# Reworking a Helical Binder for the Copper Chaperone PCu(A)C

The target is the copper chaperone PCu(A)C from Oceanospirillaceae, and the binder is a 93-residue minibinder.

Target sequence: MKKLITLLSALTLSVSVFAEVEVNHPYARAVPPGQPNSAAFMMLKNHSSDAVALTSAESSVAKAVELHTHTQADGVMKMRRISEIDIAANTTVELKPGGHHIMLIGLNRNLAIDETIDLKLNFNDGSSQQLEVKVQDVMTAMSKKHSH

Starting binder sequence: PKFSEEDIKIVKEMAKIADEALRKGSKDVEKVFDEALKLLKKIKNVPEKYRKEFLEAYRDYKLSGKFDGYEVLWWLLDMVEALLAEMMEQNNQ

Predicted structure:
Amino acid sequence: MKKLITLLSALTLSVSVFAEVEVNHPYARAVPPGQPNSAAFMMLKNHSSDAVALTSAESSVAKAVELHTHTQADGVMKMRRISEIDIAANTTVELKPGGHHIMLIGLNRNLAIDETIDLKLNFNDGSSQQLEVKVQDVMTAMSKKHSH
Amino acid sequence: PKFSEEDIKIVKEMAKIADEALRKGSKDVEKVFDEALKLLKKIKNVPEKYRKEFLEAYRDYKLSGKFDGYEVLWWLLDMVEALLAEMMEQNNQ
């Protein structure tokens, strides 16, 4: 009698589905009542050996969310919409004033200091990350970044 | 590579002017930009790339005829905040 023990080795790698990108120091620009737009800033650290890109974002506080950059061409900074923010393997990209940032367009409420907004980031690998982002001014945000 | 509290205060005033203009929806955007540039000229130590960027942006906006409305004021505020952040960053080194 042949005892064939078929071990169904379902190696379920319970991979916690984290976005490969770690988000650090996210904040949204505080804006006074009546402002139609704001922006969000953060550090995006790609922990993977593959490049990823931020391709879109969404927030319930805005009609549209766009990716923007300032580029320096021949000594002149210009704002323009971009289709994605590339994050090379094992690198960090900073979204900051004067650089890459996330535009919140057509705000449906004011963004007061210390309020929290939702922000969903979508990446080209099909992953996404849901954030709770604090509304701050640049002075407060820079102070927290310089705190050890 | 140090920026004085007096120079930083001037940059904060530039940010305040731009932010107020955005909030109020200022119709005289060129005047707001002119006042920010007057403040920039009072700064003793400013990272030279920002002085060049503000002056060249002003020229480009005037030549292009795009020196109107929300986009120019937004650019101004964003770049003043970038200048402020860089000055604070360098002061912490």
């Amino acid at each position: 009698m042949k005892k064939l023990i078929t071990l169904l080795s379902a190696l379920t790698l319970s991979v916690s589905v984290f976005a490969e990108v770690e988000v650090n120091h996210p904040y949204a620009r505080a804006v006074p009542p009546g402002q139609p737009n704001s922006a969000a800033f953060m550090m995006l650290k790609n922990h993977s050996s593959d490049a990823v890109a931020l391709t879109s974002a969404e927030s319930s506080v805005a009609k549209a969310v766009e990716l923007h950059t300032h580029t320096q061409a021949d000594g002149v900074m210009k704002m323009r919409r971009i289709s994605e923010i590339d994050i090379a393997a094992n690198t960090t990209v900073e979204l900051k004033p004067g650089g890459h940032h996330i535009m919140l367009i057509g705000l449906n409420r004011n963004l007061a200091i210390d309020e929290t907004i939702d922000l969903k980031l979508n990446f080209n690998d099909g992953s996404s990350q849901q954030l709770e982002v604090k509304v701050q001014d640049v002075m407060t945000a820079m102070s927290k970044k310089h705190s050890h | 590579p140090k920026f004085s509290e007096e120079d930083i205060k001037i940059v904060k005033e530039m940010a305040k002017i731009a932010d107020e203009a955005l909030r109020k929806g200022s119709k005289d955007v060129e005047k707001v930009f002119d006042e920010a540039l007057k403040l920039l000229k009072k700064i003793k130590n400013v990272p030279e790339k920002y002085r060049k960027e503000f002056l060249e942006a002003y020229r480009d906006y005037k030549l292009s005829g795009k020196f109107d409305g929300y986009e120019v004021l937004w650019w101004l505020l964003d770049m003043v905040e970038a200048l402020l952040a860089e000055m604070m960053e360098q002061n912490n080194q």

Nothing here was measured in a lab: the structures are computed models, and each effect was judged by how well a structure prediction model rated the interface.

## D19E and E53K

The first round made two changes to the starting design: D to E at position 19, in the binder's helix 1, and E to K at position 53, in helix 3. D19 only grazed the target's loop residues P32 and Q35, while E53 hydrogen-bonded to the target's Q72. What would you expect from one longer acid and one reversed charge?

The pair is predicted to be helpful, and both changes were carried forward. The contacts don't say why: E19 still only brushed P32, and K53 had no lasting contact with the target.

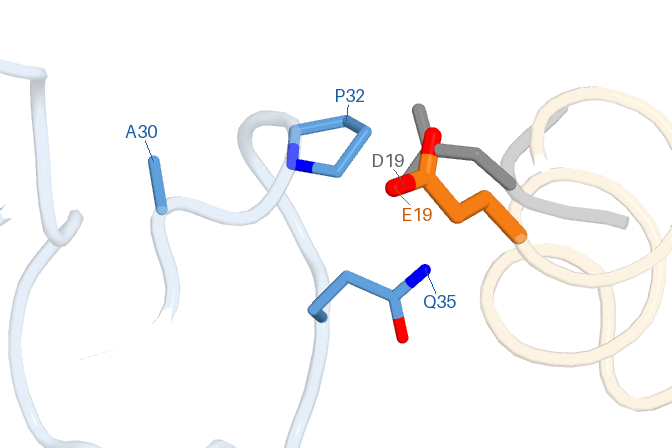
Close-up of D19E, with the old side chain in gray, the new one in orange and target residues A30, P32 and Q35 in blue. In every panel, a dashed line is a polar contact in that particular model; the text counts only contacts that most of the models share.

## L22Y and R23I

Next came two neighbors in helix 1: L to Y at position 22 and R to I at position 23. In the best design so far, both old residues lightly touched the target's Q35.

The calculation strongly disfavored this pair, so the best design so far stayed as it was. The model could not place the changed binder reliably, which leaves no trustworthy new contacts to interpret and no way to tell which change did the damage.

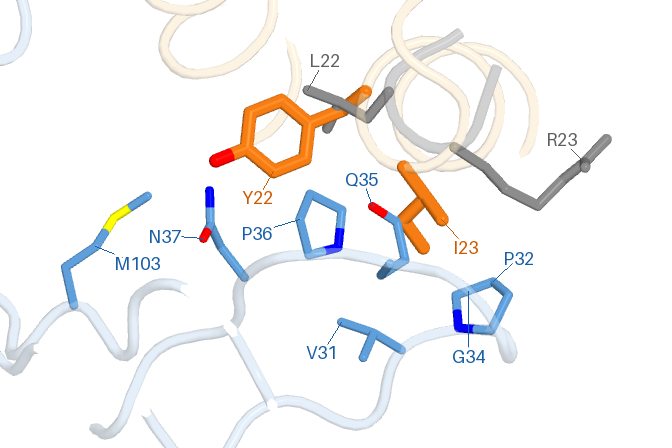
Close-up of L22Y and R23I, laid onto the earlier design's pose, near target residues P32, G34, Q35 and P36.

## D78Q and N92S

This round turned to helix 4, with D to Q at position 78 and N to S at position 92. D78 was busy: it formed a salt bridge with the target's R29, hydrogen-bonded to H70 and to the backbone of G98, and packed against H70 and P97. N92 packed against the target's H146, near the end of the target's chain.

Together the changes are computed to be highly unfavorable, and neither was kept. Again the binder had no dependable placement, so the contacts can't separate the two effects. Q has no charge to offer R29, but whether that drove the result is open.

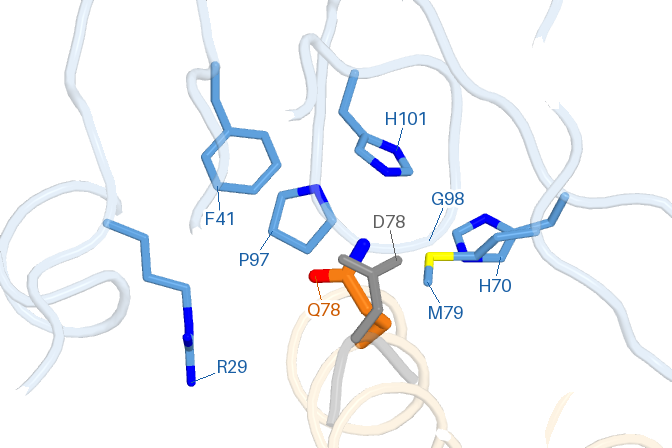
Close-up of D78Q, with target residues R29, H70, P97 and G98 among those drawn.

## Y70R and W75S

Two aromatic residues of helix 4 changed here: Y to R at position 70 and W to S at position 75. Y70 packed against P36 in the target's loop, and W75 against M77 on a target strand.

The pair is predicted to be harmful, and the best design so far was unchanged. R70 found no steady partner, and S75 only skimmed H70, M77 and M79, although the binder's D60 newly packed on G75. A likely reason is the loss of nonpolar surface at both positions, though the round cannot divide the blame.

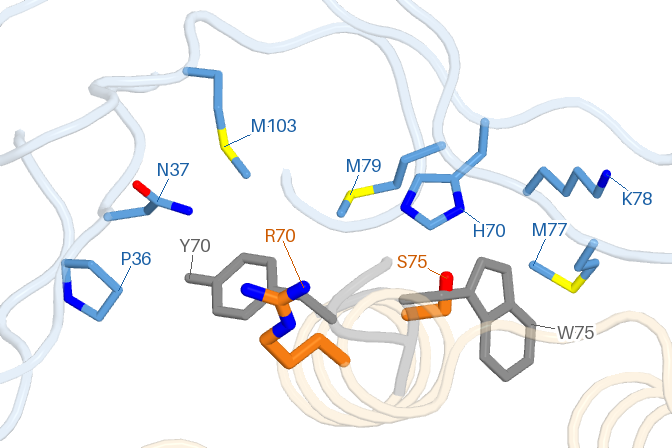
Close-up of Y70R and W75S, with target residues P36, N37, H70, M77 and M79 among those drawn.

## N92L

Now a single change: N to L at position 92, near the end of helix 4. As before, N92 packed against the target's H146. This round tests the position by itself.

The swap is computed to be favorable, and L92 joined the best design so far. It packed against the same histidine. The probable gain is that a larger nonpolar side chain covers the imidazole ring better than a polar amide does.

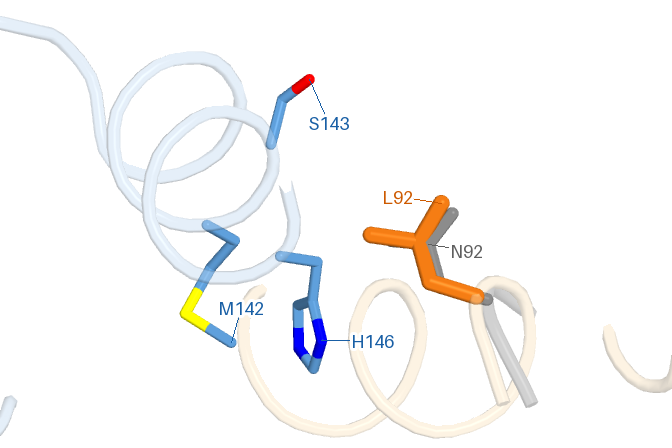
Close-up of N92L, with target residues M142, S143 and H146.

## K66L and W75Q

One loop residue and one helix 4 residue changed together: K to L at position 66 and W to Q at position 75. K66 had no steady contact with the target. W75 packed against H70 and M77.

This pair was heavily disfavored by the calculation and was dropped. Yet the model showed new packing: L66 on V76, Q75 on M79, and the binder's F67 on V76 and K78. Contacts alone therefore don't explain the drop. One plausible factor is that Q75 put a polar amide among nonpolar methionines.

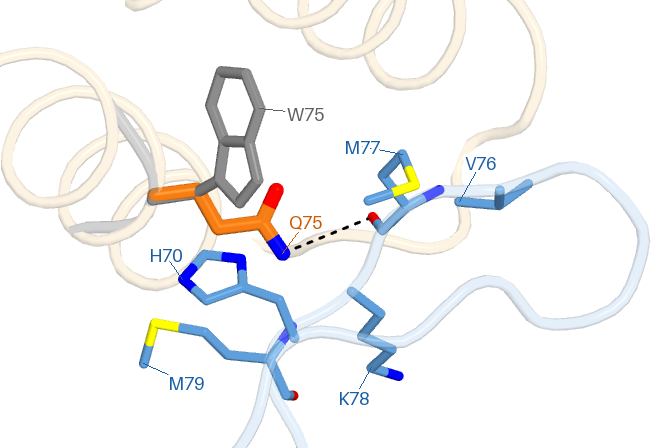
Close-up of W75Q, with target residues H70, V76, M77, K78 and M79.

## W75V, E81D and L84A

Three helix 4 changes arrived at once: W to V at position 75, E to D at position 81, and L to A at position 84. W75 still packed against H70 and M77. E81 made a salt bridge with R29 and packed against it and P97, while L84 packed against V138 and M139 of the target's helix.

As a set, they are predicted to be helpful, and all three were carried forward. V75 kept M77, D81 kept the salt bridge and added packing on V138, and A84 kept M139. Elsewhere, the binder's E19 gained a salt bridge with R29 as D78 lost its own. Perhaps the smaller side chains fit more comfortably while preserving the main contacts, but no single change can claim the credit.

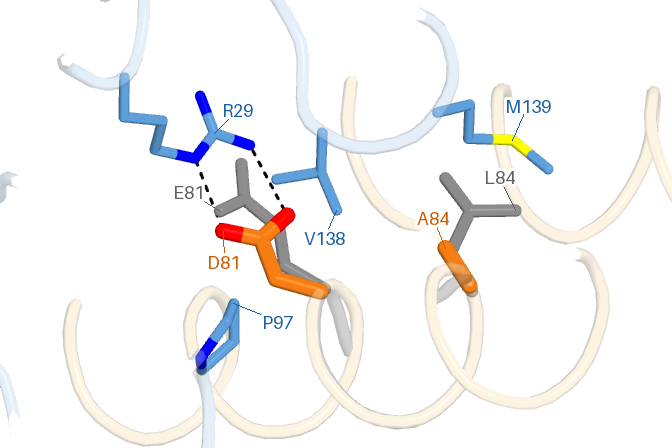
Close-up of E81D and L84A, with target residues R29, P97, V138 and M139.

## D60G and A85V

This round paired D to G at position 60, in helix 3, with A to V at position 85, in helix 4. D60 packed against the target's V76. A85 packed against M142.

The calculation favored the combination, and the best design so far took on both changes. G60 only grazed G75 and V76, while V85 packed against V138 as well as M142. The extra nonpolar contact from V85 may have helped; the effect of G60 remains untested on its own.

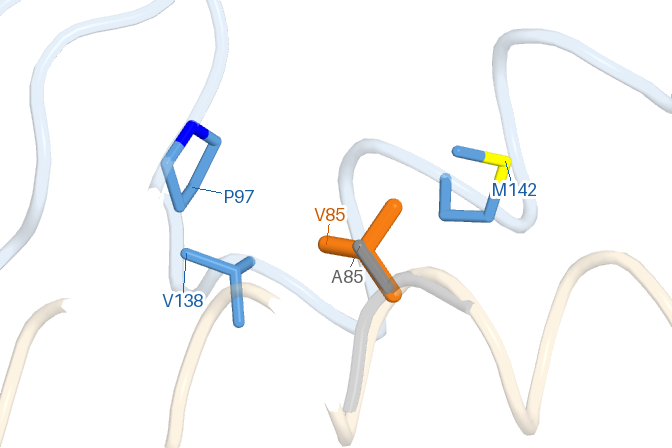
Close-up of A85V, with target residues P97, V138 and M142.

## D78S and E89K

Position 78 returned, this time with D to S, alongside E to K at position 89. Both lie in helix 4. D78 no longer bridged R29, but it still hydrogen-bonded to H70 and to the backbone of G98, and packed on H70 and P97. E89 lightly touched M142 and H146.

Would you trade those hydrogen bonds away? The pair is computed to be favorable, and both changes were kept. S78 merely brushed H70, P97 and G98, K89 packed on M142, and the backbone of L92 hydrogen-bonded to H146. Packing by V11 on M139 and by V75 on M79 disappeared. That mixed ledger doesn't account for the improvement.

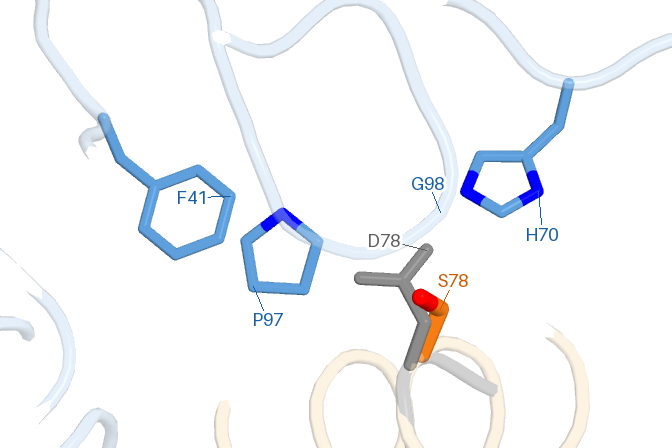
Close-up of D78S, with target residues F41, H70, P97 and G98.

## E56M, D68E and E71S

Three acidic residues changed: E to M at position 56 in helix 3, D to E at position 68 in a loop, and E to S at position 71 in helix 4. E56 grazed G75, D68 had no steady target contact, and E71 hydrogen-bonded to the backbone of M79.

Together they are predicted to be harmless, making no real difference, and the best design so far was left alone. M56 packed on Q72, G75 and V76, and V75 gained contacts with H70, K78 and M79. But S71 lost the hydrogen bond, and contacts from K12 and Y61 also vanished. Gains and losses may have roughly balanced.

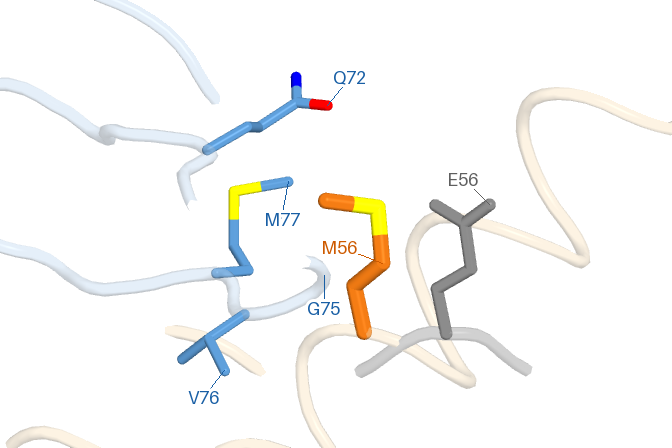
Close-up of E56M, with target residues Q72, G75, V76 and M77.

## E56M and M88V

E to M at position 56 came back, now with M to V at position 88 in helix 4. E56 still only grazed G75, while M88 packed against M139 and M142 on the target's helix.

The outcome was again level: harmless by prediction, and not carried forward. V88 held both methionines, as one nonpolar side chain replaced another. M56 packed on four target residues, but Y61 lost its packing on V76 and M77 and its hydrogen bond to the backbone of M77. That exchange may be why the added packing brought no gain.

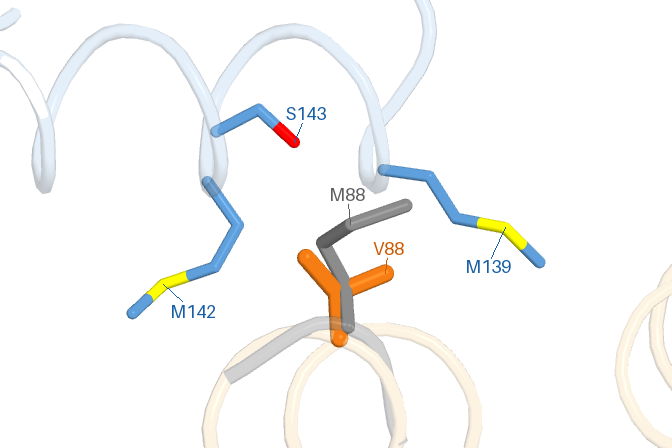
Close-up of M88V, with target residues M139, M142 and S143.

## A15S and Y61W

Here A to S at position 15, in helix 1, met Y to W at position 61, in helix 3. A15 lightly touched R29. Y61 packed on V76 and M77, and its side chain hydrogen-bonded to the backbone of M77.

The pair was disfavored by the calculation, and the best design so far stood. S15 hydrogen-bonded to Q35, but the whole binder sat differently and W61 had no steady target contact. Losing the tyrosine's anchoring contacts may have contributed, although the shifted pose makes any local explanation tentative.

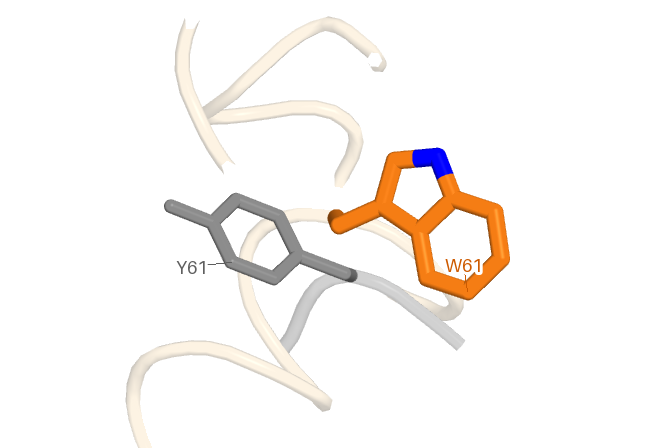
Close-up of Y61W, with the old binder laid onto the new pose and no target residue close enough to be drawn.

## E71M, L77I and A82L

Three helix 4 positions changed: E to M at 71, L to I at 77, and A to L at 82. E71 hydrogen-bonded to the backbone of M79, L77 packed on R29, and A82 brushed P97.

The set is predicted to be very harmful, and none of it was retained. In a different pose, M71 packed on K96 and M142, I77 only grazed R29, and L82 packed on I113 and D137. Extra bulk at position 82 may have disturbed the original fit, but the three effects can't be untangled.

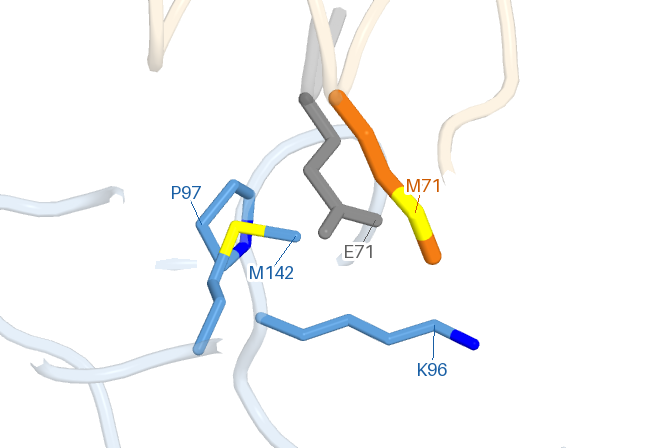
Close-up of E71M, with the old binder laid onto the new pose and target residues K96, P97 and M142.

## R23I and E56M

Two changes seen before now appeared together: R to I at position 23 and E to M at position 56. R23 used its backbone to hydrogen-bond to Q35, and E56 still grazed G75.

The calculation found little to choose between this version and the best design so far, which remained in place. I23 packed on P32, G34 and Q35, and M56 packed on Q72, G75, V76 and M77. Y61, however, again lost its contacts with V76 and M77. Added nonpolar packing seems to have been offset by that loss.

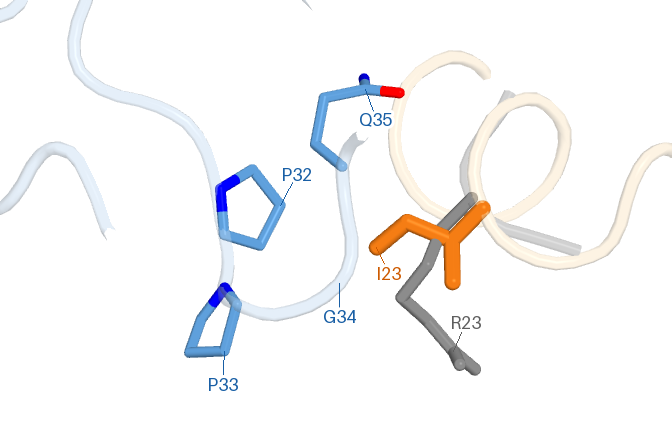
Close-up of R23I, with target residues P32, P33, G34 and Q35.

## R23I and M79I

R to I at position 23 was next joined by M to I at position 79, in helix 4. R23 again offered its backbone hydrogen bond to Q35. The binder's own M79 had no steady contact with the target.

This combination is computed to be strongly unfavorable, and it was set aside. The binder took up another pose, with I23 against the target's M79 and I79 against M139. The contacts don't reveal why that arrangement rated so poorly.

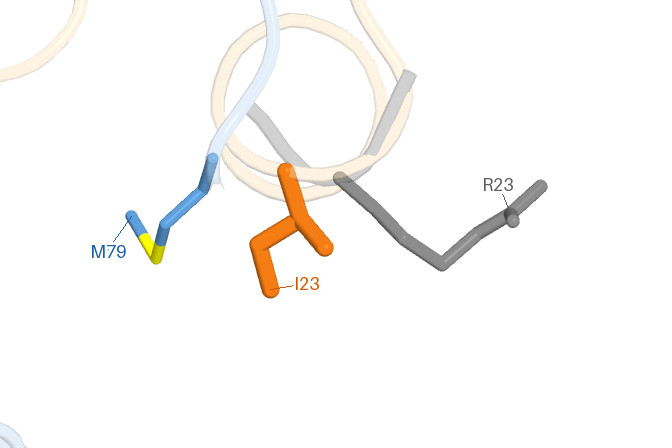
Close-up of R23I, with the old binder laid onto the new pose and target residue M79.

## R23I and S26N

The same R to I change at position 23 was then paired with S to N at position 26, in the loop after helix 1. R23 made its backbone hydrogen bond to Q35; S26 had no steady target contact.

The effect is predicted to be neutral, so the best design so far did not change. I23 packed on P32, G34 and Q35, L22 packed on Q35, and Y70 hydrogen-bonded to Q35. N26 stayed without a steady contact. Here, more contacts did not mean a better prediction, and nothing in them explains why.

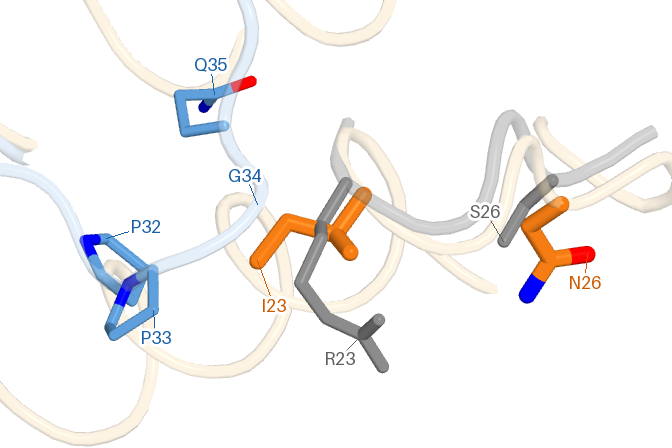
Close-up of R23I and S26N, with target residues P32, P33, G34 and Q35.

## L22S and G60Y

This round combined L to S at position 22, in helix 1, with G to Y at position 60, in helix 3. L22 lightly touched Q35, and G60 grazed G75 and V76.

The pair is predicted to be harmful, and neither change was adopted. S22 did hydrogen-bond to Q35, and Y60 packed on V76 and K78 and hydrogen-bonded to K78. But Y61 lost its contacts with M77, and Y70 lost its packing on N37. The bulky Y60 may have crowded its surroundings, costing established contacts nearby.

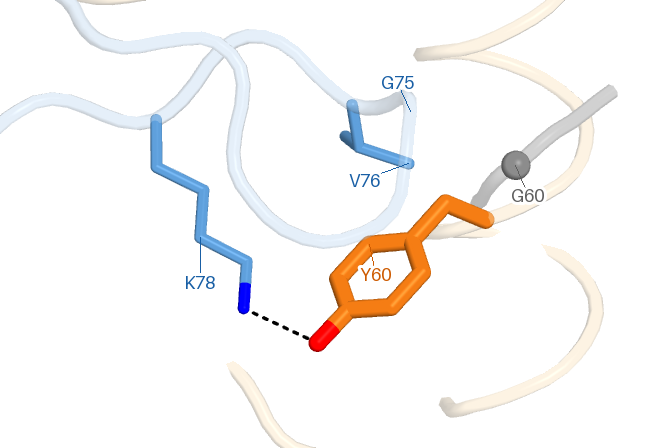
Close-up of G60Y, with target residues G75, V76 and K78.

## The best design, and what this target wants

The overall best was therefore the design reached with D78S and E89K, containing every change carried forward. It is predicted to be far better than the starting design.

Final binder sequence: PKFSEEDIKIVKEMAKIAEEALRKGSKDVEKVFDEALKLLKKIKNVPEKYRKKFLEAYRGYKLSGKFDGYEVLWVLLSMVDALAVEMMKQNLQ

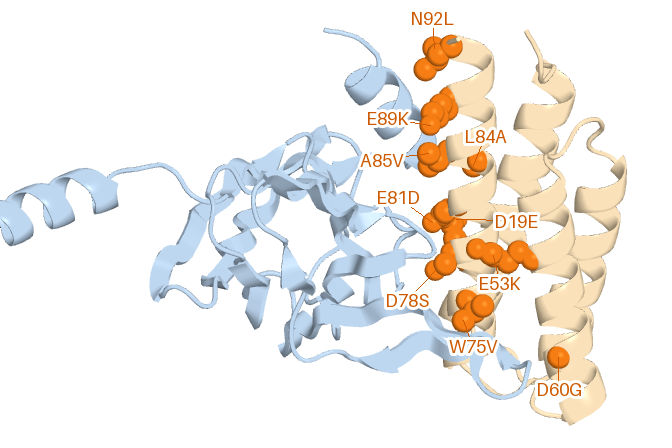
The whole final complex, with the target in pale blue, the binder in pale orange and the side chains that differ from the start as orange spheres.

The predictions favor a mostly nonpolar helix 4 against the target's methionine-rich surface. In the final model, W74, which was never changed, packed on N37, S38, M79 and M103, while V75 covered M77. At position 75, V belonged to a favorable set, whereas S and Q came in unfavorable pairs. Farther along, A84, V85 and M88 faced V138, M139 and M142. Modest nonpolar side chains suited this stretch, and V at position 88 looked harmless in its one pairing.

At the end of that helix, L92 against H146 is the clearest lesson, because N92L was tested alone. Around R29, an acid is a sensible choice: both E19 and D81 formed salt bridges in the final model. Position 78 resists a simple charge rule, since Q appeared in a failing pair and S in a successful one.

Near the strand residues V76 and M77, the predictions favor keeping Y61, which combines packing with a hydrogen bond to the backbone of M77. They also favor leaving position 60 small, though G and Y there were each tested only alongside another change. Y70 is worth keeping against P36 and N37, with the same caution about its paired test.

Finally, be wary of filling every gap. M at position 56 added packing in three rounds without improving the prediction, and I at position 23 did no better than level. What the predictions favor is nonpolar cover for the methionines, acids near R29, and new bulk only where it leaves the existing contacts intact.